# Interface edits in a minibinder against a Vibrio MGMT family protein

Target, an MGMT family protein from Vibrio (possibly a single domain): MQSTTKALLKQKFLESVFTVVYAIPSGKVSTYGDVARIAGYPGYARHVGKALSGLPTDSKLPWFRVINSQGKISLQGSDYQRQYQELINDGIAVSSSGKVSLRQYRWEP

Starting design, a 73-residue minibinder: SNEESDEEFFPSDEDEVNMIKIETKHLAKADIKDGIAKKMVKQLMKYIKEDKPDELKELFIKYVARQLEKAKQ

Predicted complex (target, then binder):
């Protein structure tokens, strides 16, 4: 019974987060903290990161539109390159250091 | 996912109670048509206000069990 409660809480969190991420328009970005807050879970930015890192490789969720609060890709290695390319393909300018202008691209729903 | 994955996602009792509070507040804003569920959510909100985490957790478990039974219908 107790383990069922944690599973339900995780499911509700994931549903809310994925709904918010699906809503990020093409050409816009959000931050892990913004996604958490918009999803109704303020202060859970790290858990948003965990949720997105657990996506299957063939996910259609636009996970790449979520960056850190400094406007940077925080992933490393091949995941960094994947996010970089996805952002470019989405019409979002990314500097050589992985920086995105939050002033220009931040989604404000 | 297995039970260890869910435990790692919310590893402490304080995390679990916090998430129950958040979920309860979301439910309180929803337009709940089920009269029994609506009463349970009102009582959950009362336990949050009174800072009664043990009672909150126990009632939330009953709420989850009830909603799962209804979903099987």
């Amino acid at each position: 019974m107790q383990s069922t409660t944690k599973a339900l809480l995780k499911q509700k969190f994931l549903e809310s987060v994925f709904t918010v991420v699906y809503a990020i328009p093409s050409g816009k970005v959000s931050t892990y903290g913004d996604v958490a807050r918009i999803a109704g879970y303020p202060g859970y930015a790290r858990h948003v990161g965990k949720a997105l890192s657990g996506l299957p490789t063939d996910s259609k969720l636009p996970w790449f539109r979520v960056i850190n609060s400094q406007g940077k890709i925080s992933l490393q290695g091949s995941d960094y390159q994947r996010q970089y390319q996805e952002l470019i393909n989405d019409g979002i300018a990314v500097s050589s250091s992985g920086k995105v202008s939050l002033r220009q691209y931040r989604w404000e729903p | 996912s297995n039970e260890e994955s869910d435990e790692e996602f919310f590893p402490s009792d304080e995390d679990e109670v916090n998430m129950i509070k958040i979920e309860t507040k979301h439910l309180a804003k929803a337009d709940i048509k089920d009269g029994i569920a609506k009463k349970m959510v009102k009582q959950l909100m009362k336990y949050i206000k009174e800072d009664k985490p043990d009672e909150l957790k126990e009632l939330f478990i009953k709420y989850v069990a009830r909603q799962l039974e209804k979903a099987k219908q």

The target site was largely helical. Leu8, Leu9, Phe13 and the loop residues Tyr41 and Tyr44 offered nonpolar and aromatic surface, accompanied by His47 and the positively charged Lys6, Lys10, Lys12 and Lys50. The binder met this site with its N-terminal loop and helices 1 and 3.

All structures and binding effects were computed, not measured. Each step applied one edit to the current lead, the best design up to that point.

## The helical face of the binder

Step 1 changed isoleucine 61 to valine, and this form of the binder was predicted to grip the target less tightly. The helix 3 isoleucine had rested against target Met1, whereas the shorter valine met target Thr5. Binder Glu7 also lost its salt bridge to target Lys6, so the cost may not have been purely local.

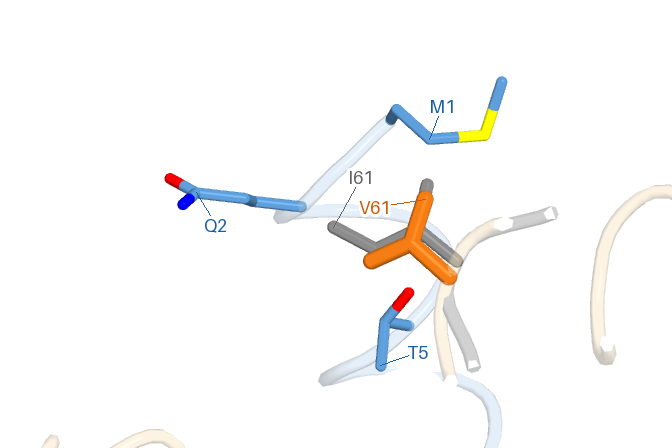
Isoleucine 61 (gray) to valine (orange), with target Met1, Gln2 and Thr5 in blue. These views use one predicted model apiece and draw its polar contacts as dashes; the text follows the consensus of the predictions, so the two can differ.

In the model, step 2, methionine 19 to glutamate, appeared to leave the binder far worse at binding. From helix 1, methionine had contacted target Leu9, Phe13, Tyr41 and Tyr44. The variant could not be placed reliably, plausibly because burying a carboxylate among these residues would strip it of water without compensation.

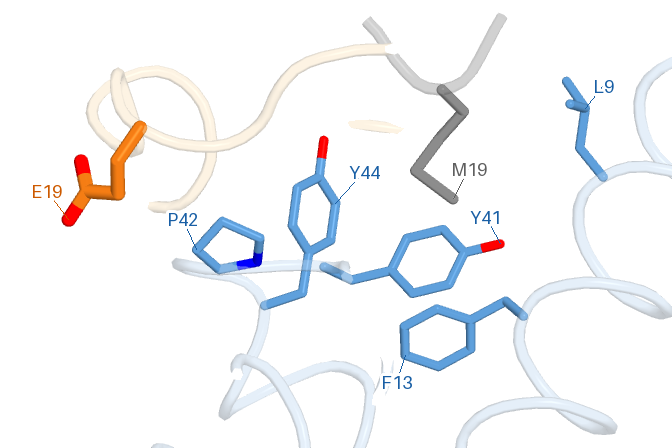
Methionine 19 to glutamate, overlaid on the earlier pose, with target Leu9, Phe13, Tyr41 and Tyr44.

The lysine 57 to isoleucine variant of step 3 probably bound worse, according to the prediction. This helix 3 lysine had only grazed target Gln2, and the variant's placement was uncertain, so the contacts did not explain the loss.

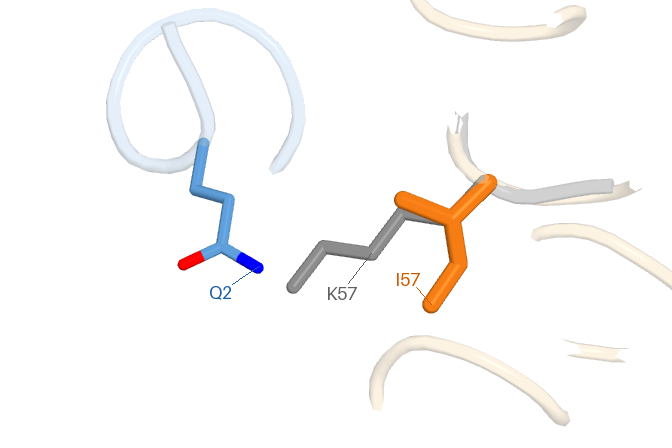
Lysine 57 to isoleucine, with target Gln2.

Step 4, isoleucine 22 to leucine, was predicted to preserve affinity. Both isomers lay against target Tyr41 and Tyr44, suggesting that this helix 1 position accepted either hydrophobic shape. The edit was not retained.

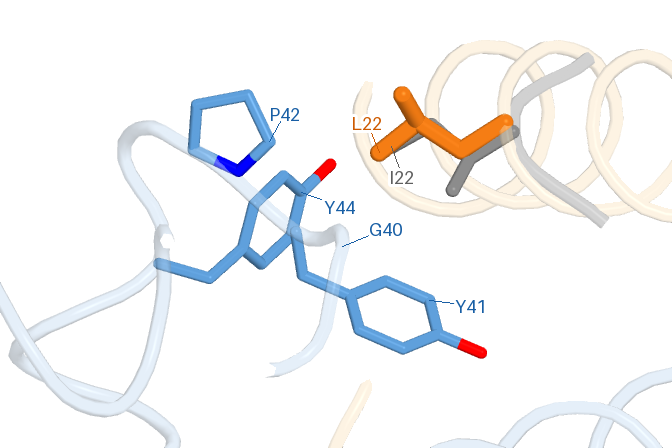
Isoleucine 22 to leucine, with target Gly40, Tyr41, Pro42 and Tyr44.

Bearing glutamate 16 to lysine in step 5, the binder was expected to bind much less strongly. The helix 1 glutamate had lain against target Lys6, and no dependable arrangement emerged for the variant. Placing a second positive charge beside that lysine may have caused repulsion.

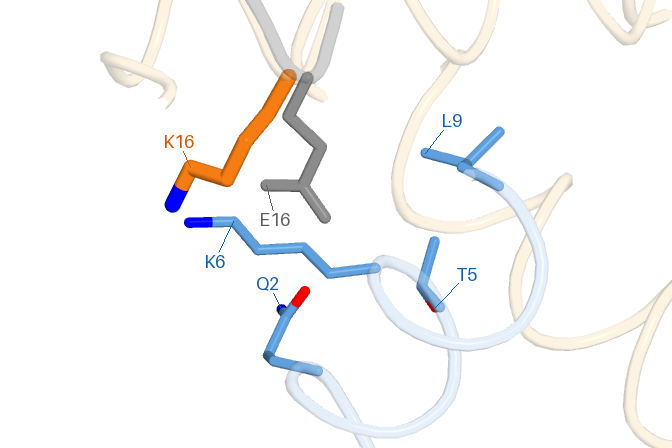
Glutamate 16 to lysine, overlaid on the earlier pose, with target Gln2, Thr5, Lys6 and Leu9.

In step 6, the glutamate 16 to asparagine variant bound far worse in the model. Its position on the target was unresolved. Asparagine is neutral, so repulsion could not account for this loss; the short polar side chain may have offered target Lys6 neither a complementary charge nor much packing surface.

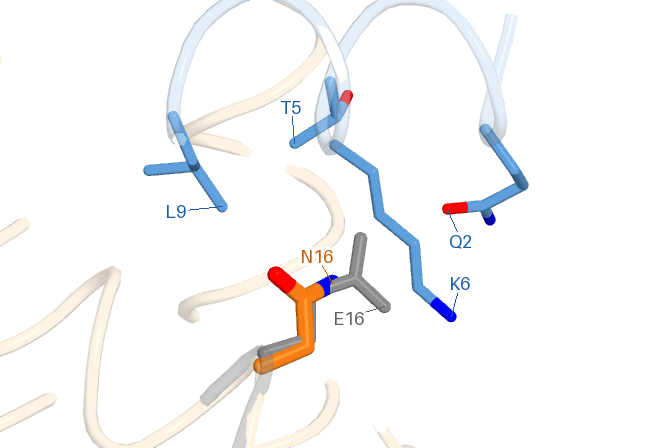
Glutamate 16 to asparagine, overlaid on the earlier pose, with target Gln2, Thr5, Lys6 and Leu9.

The lysine 25 to arginine form, made in step 7, had a weaker computed grip. Lysine had made no persistent target contact from this helix 1 position, and the variant gave no trustworthy complex. The cost of this charge-conserving edit remained unexplained.

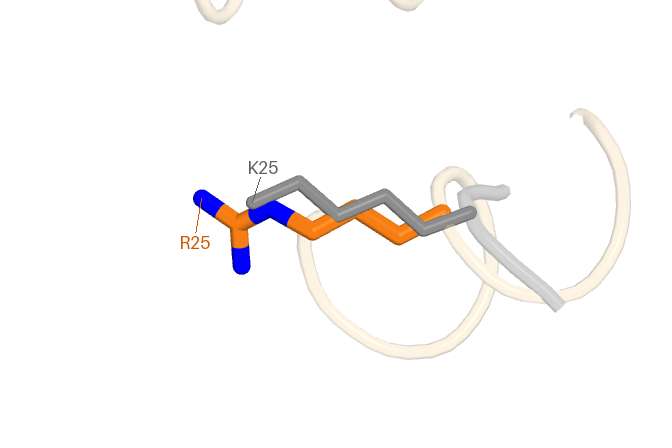
Lysine 25 to arginine, with no target residue near enough to draw.

In step 8, glutamate 23 to arginine appeared to leave the modelled binder far worse at binding. The helix 1 glutamate had touched target Leu9 and Lys12 and formed a hydrogen bond with target Tyr41. The variant could not be positioned with confidence; a bulkier, positive side chain probably disrupted that bond and repelled the lysine.

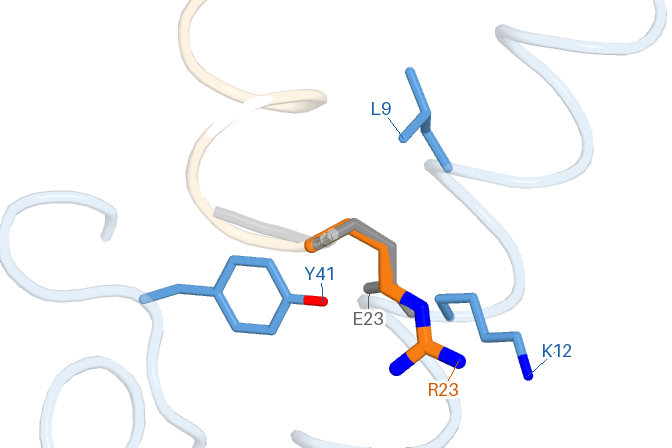
Glutamate 23 to arginine, overlaid on the earlier pose, with target Leu9, Lys12 and Tyr41.

Step 9 changed phenylalanine 60 to serine, and the prediction was that this variant probably bound far worse. The ring had covered target Thr5 and Leu9 from helix 3. No reliable complex was obtained with serine, which was presumably too small and polar to replace that packing.

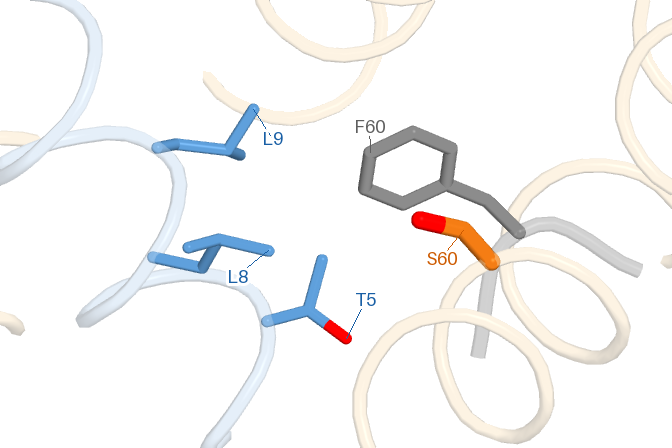
Phenylalanine 60 to serine, with target Thr5, Leu8 and Leu9.

Glutamate 16 to alanine, in step 10, was computed to lower affinity. The binder adopted a different pose, with alanine against target Tyr41 instead of target Lys6. A methyl group may have been too little to maintain the original arrangement.

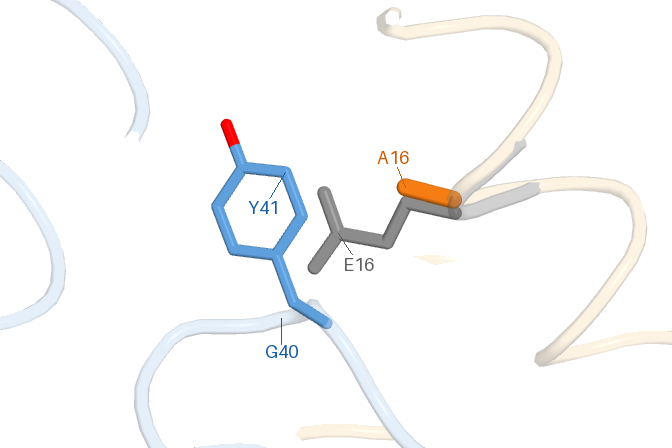
Glutamate 16 to alanine, with the old binder overlaid on the new pose, beside target Gly40 and Tyr41.

With glutamate 16 to glutamine in step 11, the binder was predicted to bind less strongly. The variant's geometry was uncertain. Because glutamine nearly matches glutamate in shape, the result suggested that glutamate owed part of its value beside target Lys6 to its charge.

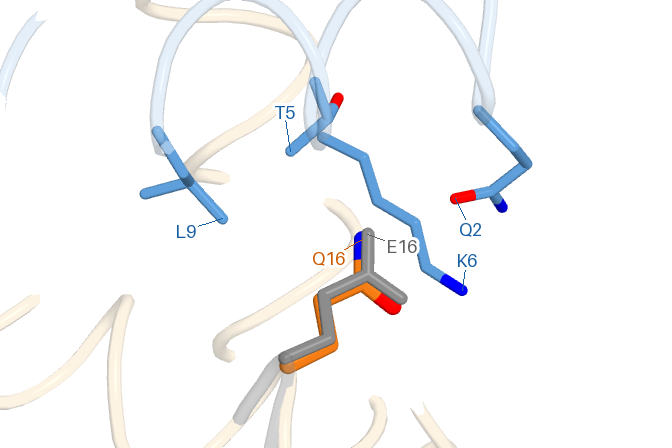
Glutamate 16 to glutamine, overlaid on the earlier pose, with target Gln2, Thr5, Lys6 and Leu9.

The isoleucine 20 to glutamate variant of step 12 was modelled as binding far worse. Isoleucine had only brushed target Thr5 and Leu9, too little to explain the loss, and the variant found no convincing placement. A charge at this helix 1 position might have disturbed the binder's own packing. The starting design remained the current lead.

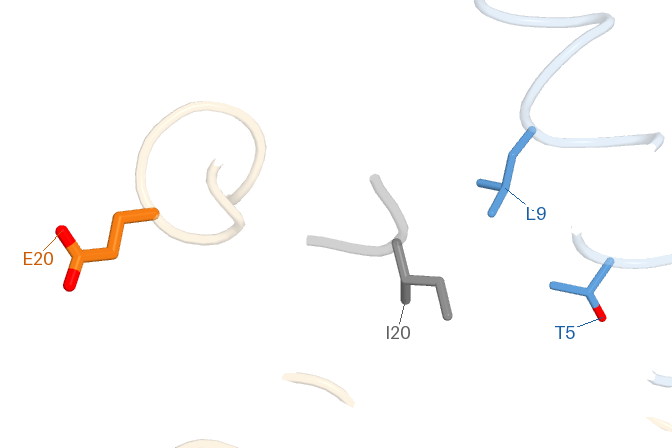
Isoleucine 20 to glutamate, overlaid on the earlier pose, with target Thr5 and Leu9.

## The N-terminal loop and adjoining helix

Step 13 changed glutamate 7 to aspartate, giving a form predicted to grip the target more tightly, which became the current lead. This loop residue exchanged a salt bridge with target Lys6 for contact with target Lys50. Binder Asp13 took over the bridge, binder Pro11 also met target Lys6, and binder Phe10 replaced Phe9 against target Phe13. Binder Asp6 lost its contacts with target Ala7 and Lys10. The shorter acid therefore seemed to act by rearranging the loop.

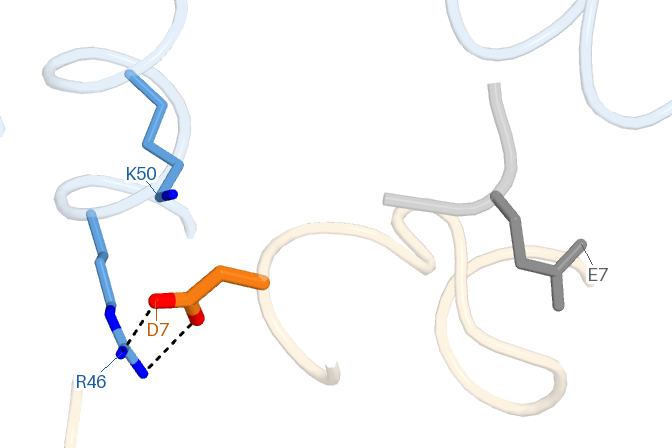
Glutamate 7 to aspartate, with the old binder overlaid on the new pose, beside target Arg46 and Lys50.

In the model, step 14, phenylalanine 10 to leucine, appeared to make binding far worse. The loop phenylalanine had sat among target Lys10, Phe13, Tyr44 and His47, whereas the variant had no well-defined position. Hydrophobicity alone seemed insufficient, and the aromatic neighbours may have favored a broad, flat ring.

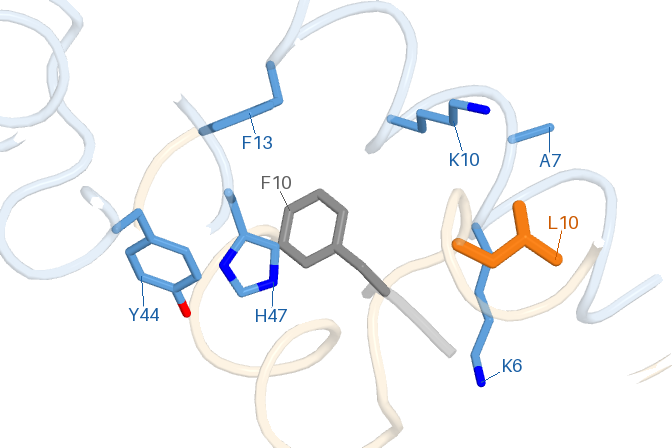
Phenylalanine 10 to leucine, with target Lys10, Phe13, Tyr44 and His47.

The isoleucine 22 to arginine variant of step 15 probably bound far worse, as computed. Isoleucine had leaned on target Tyr41, and the variant could not be located reliably. Given the tolerance for leucine, this position appeared to suit a compact nonpolar group better than a long charged one.

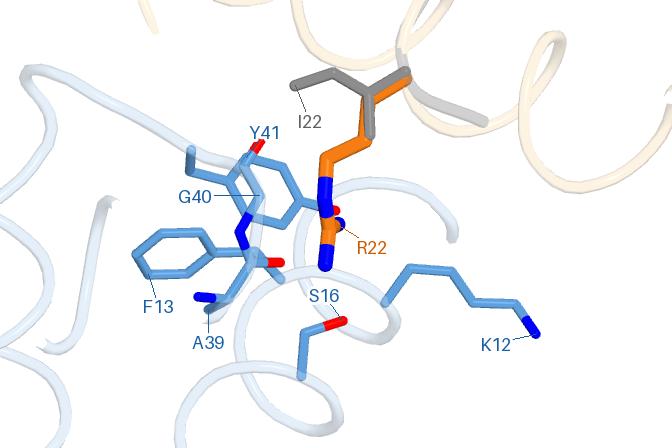
Isoleucine 22 to arginine, overlaid on the earlier pose, with target Lys12, Phe13 and Tyr41.

Step 16, glutamate 16 to serine, was predicted to lower affinity sharply. In the current lead, glutamate reached both Lys6 and Leu9 of the target. Serine gave no credible complex and, being small and polar, probably could not cover either residue.

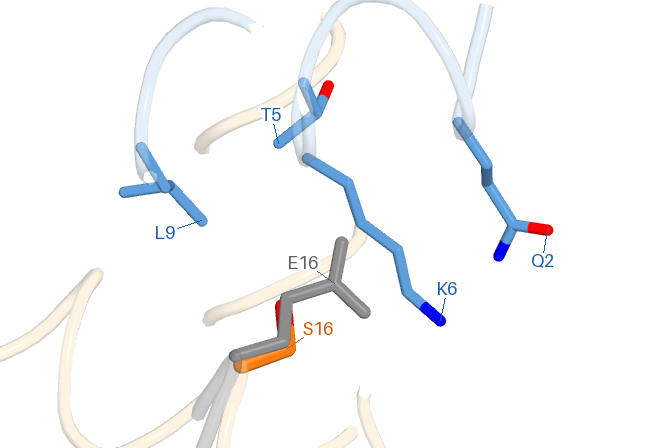
Glutamate 16 to serine, overlaid on the earlier pose, with target Gln2, Thr5, Lys6 and Leu9.

Bearing proline 11 to glutamate in step 17, the binder was expected to bind more strongly, and the edit joined Asp7 in the current lead. Proline had touched target Lys6, whereas glutamate formed salt bridges with target Arg46 and Lys50. Binder Asp6 regained target Ala7 and Lys10, and binder Phe9 regained target Phe13. Binder Phe10 left target Phe13 and His47, and binder Asp13 lost its bridge. The new charge pairing probably outweighed these losses.

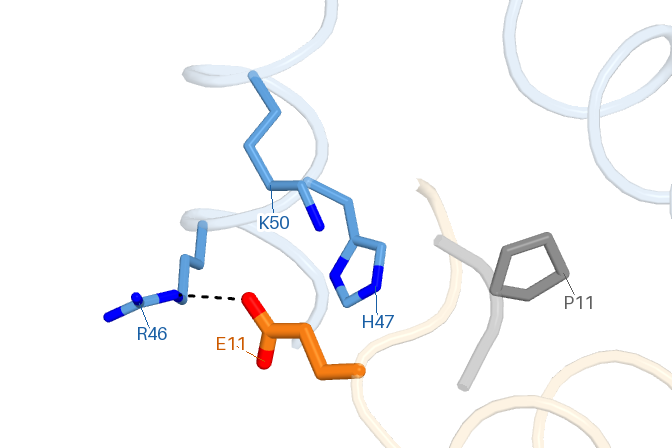
Proline 11 to glutamate, with the old binder overlaid on the new pose, beside target Arg46, His47 and Lys50.

In step 18, the aspartate 13 to glutamate variant bound about as well in the model and was not retained. Neither acid made lasting target contact from this helix 1 position. Binder Lys57 lost touch with target Gln2 at no evident cost.

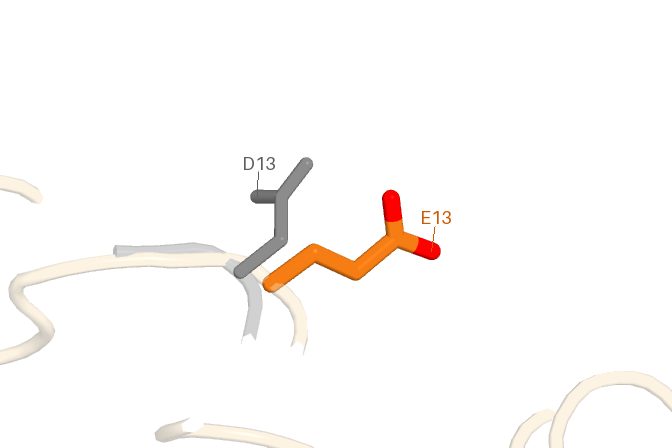
Aspartate 13 to glutamate, with no target residue near enough to draw.

The glutamate 16 to phenylalanine form of step 19 was predicted to grip more tightly and became the current lead. Glutamate had contacted only target Lys6, while the ring spanned target Gln2, Thr5, Lys6 and Leu9. Binder Asn18 gained a hydrogen bond to target Tyr44, binder Met19 reached target Tyr41, and binder Glu23 formed a salt bridge with target Lys12. Binder Ile20 and Lys57 lost contact with target Leu9 and Gln2, respectively. Broad nonpolar packing apparently more than repaid the lost charge, which none of the other replacements here had achieved.

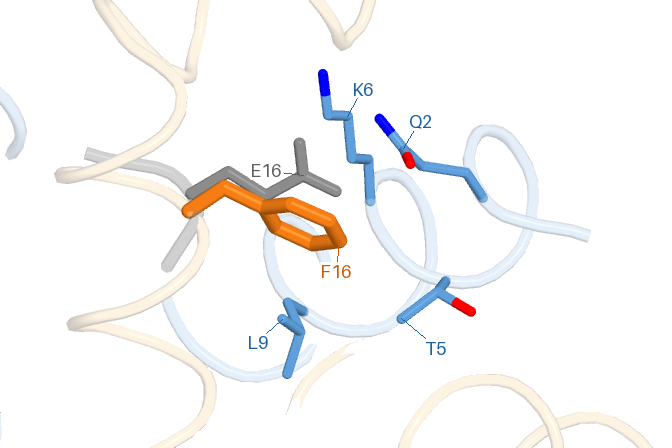
Glutamate 16 to phenylalanine, with target Gln2, Thr5, Lys6 and Leu9.

## The whole interface

The best design combined glutamate 7 to aspartate, proline 11 to glutamate and glutamate 16 to phenylalanine. It was predicted to bind far better than the starting design, and its interface was modelled with confidence.

Final design: SNEESDDEFFESDEDFVNMIKIETKHLAKADIKDGIAKKMVKQLMKYIKEDKPDELKELFIKYVARQLEKAKQ

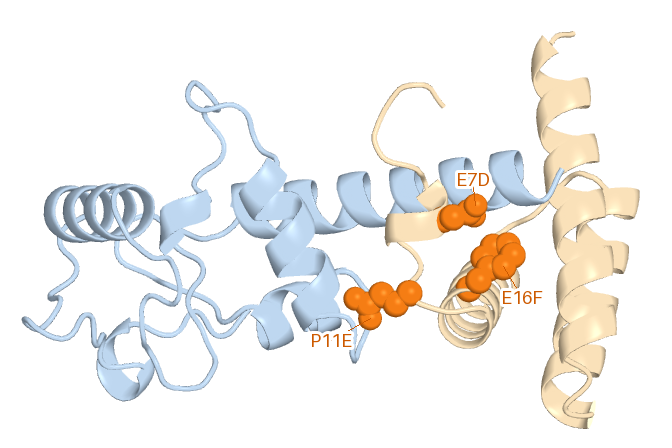
The final complex, with the target pale blue, the binder pale orange and the side chains that differ from the start as orange spheres.

The predictions favored a nonpolar center, with binder Phe16, Met19 and Phe60 around target Leu9, isoleucine or leucine at binder position 22 against the target tyrosines, and binder Ile61 and Val64 along the target's N-terminal end. In the binder loop, Phe9 lay against target Lys10, Phe13 and His47, and position 10 preferred phenylalanine to leucine. Acids were favored where they met target cations, namely binder Glu11 at Arg46 and Lys50 and binder Glu23 at Lys12. Aspartate was preferred at binder position 7, although it was not among the final contacts.

The predictions disfavored glutamate at binder positions 19 and 20, arginine at 22 and 23, smaller side chains at 60 and 61, and lysine, alanine or neutral polar residues at 16. Replacing binder Lys25 or Lys57 also weakened predicted binding, so sparse contact with the target did not mean that a position was free to change.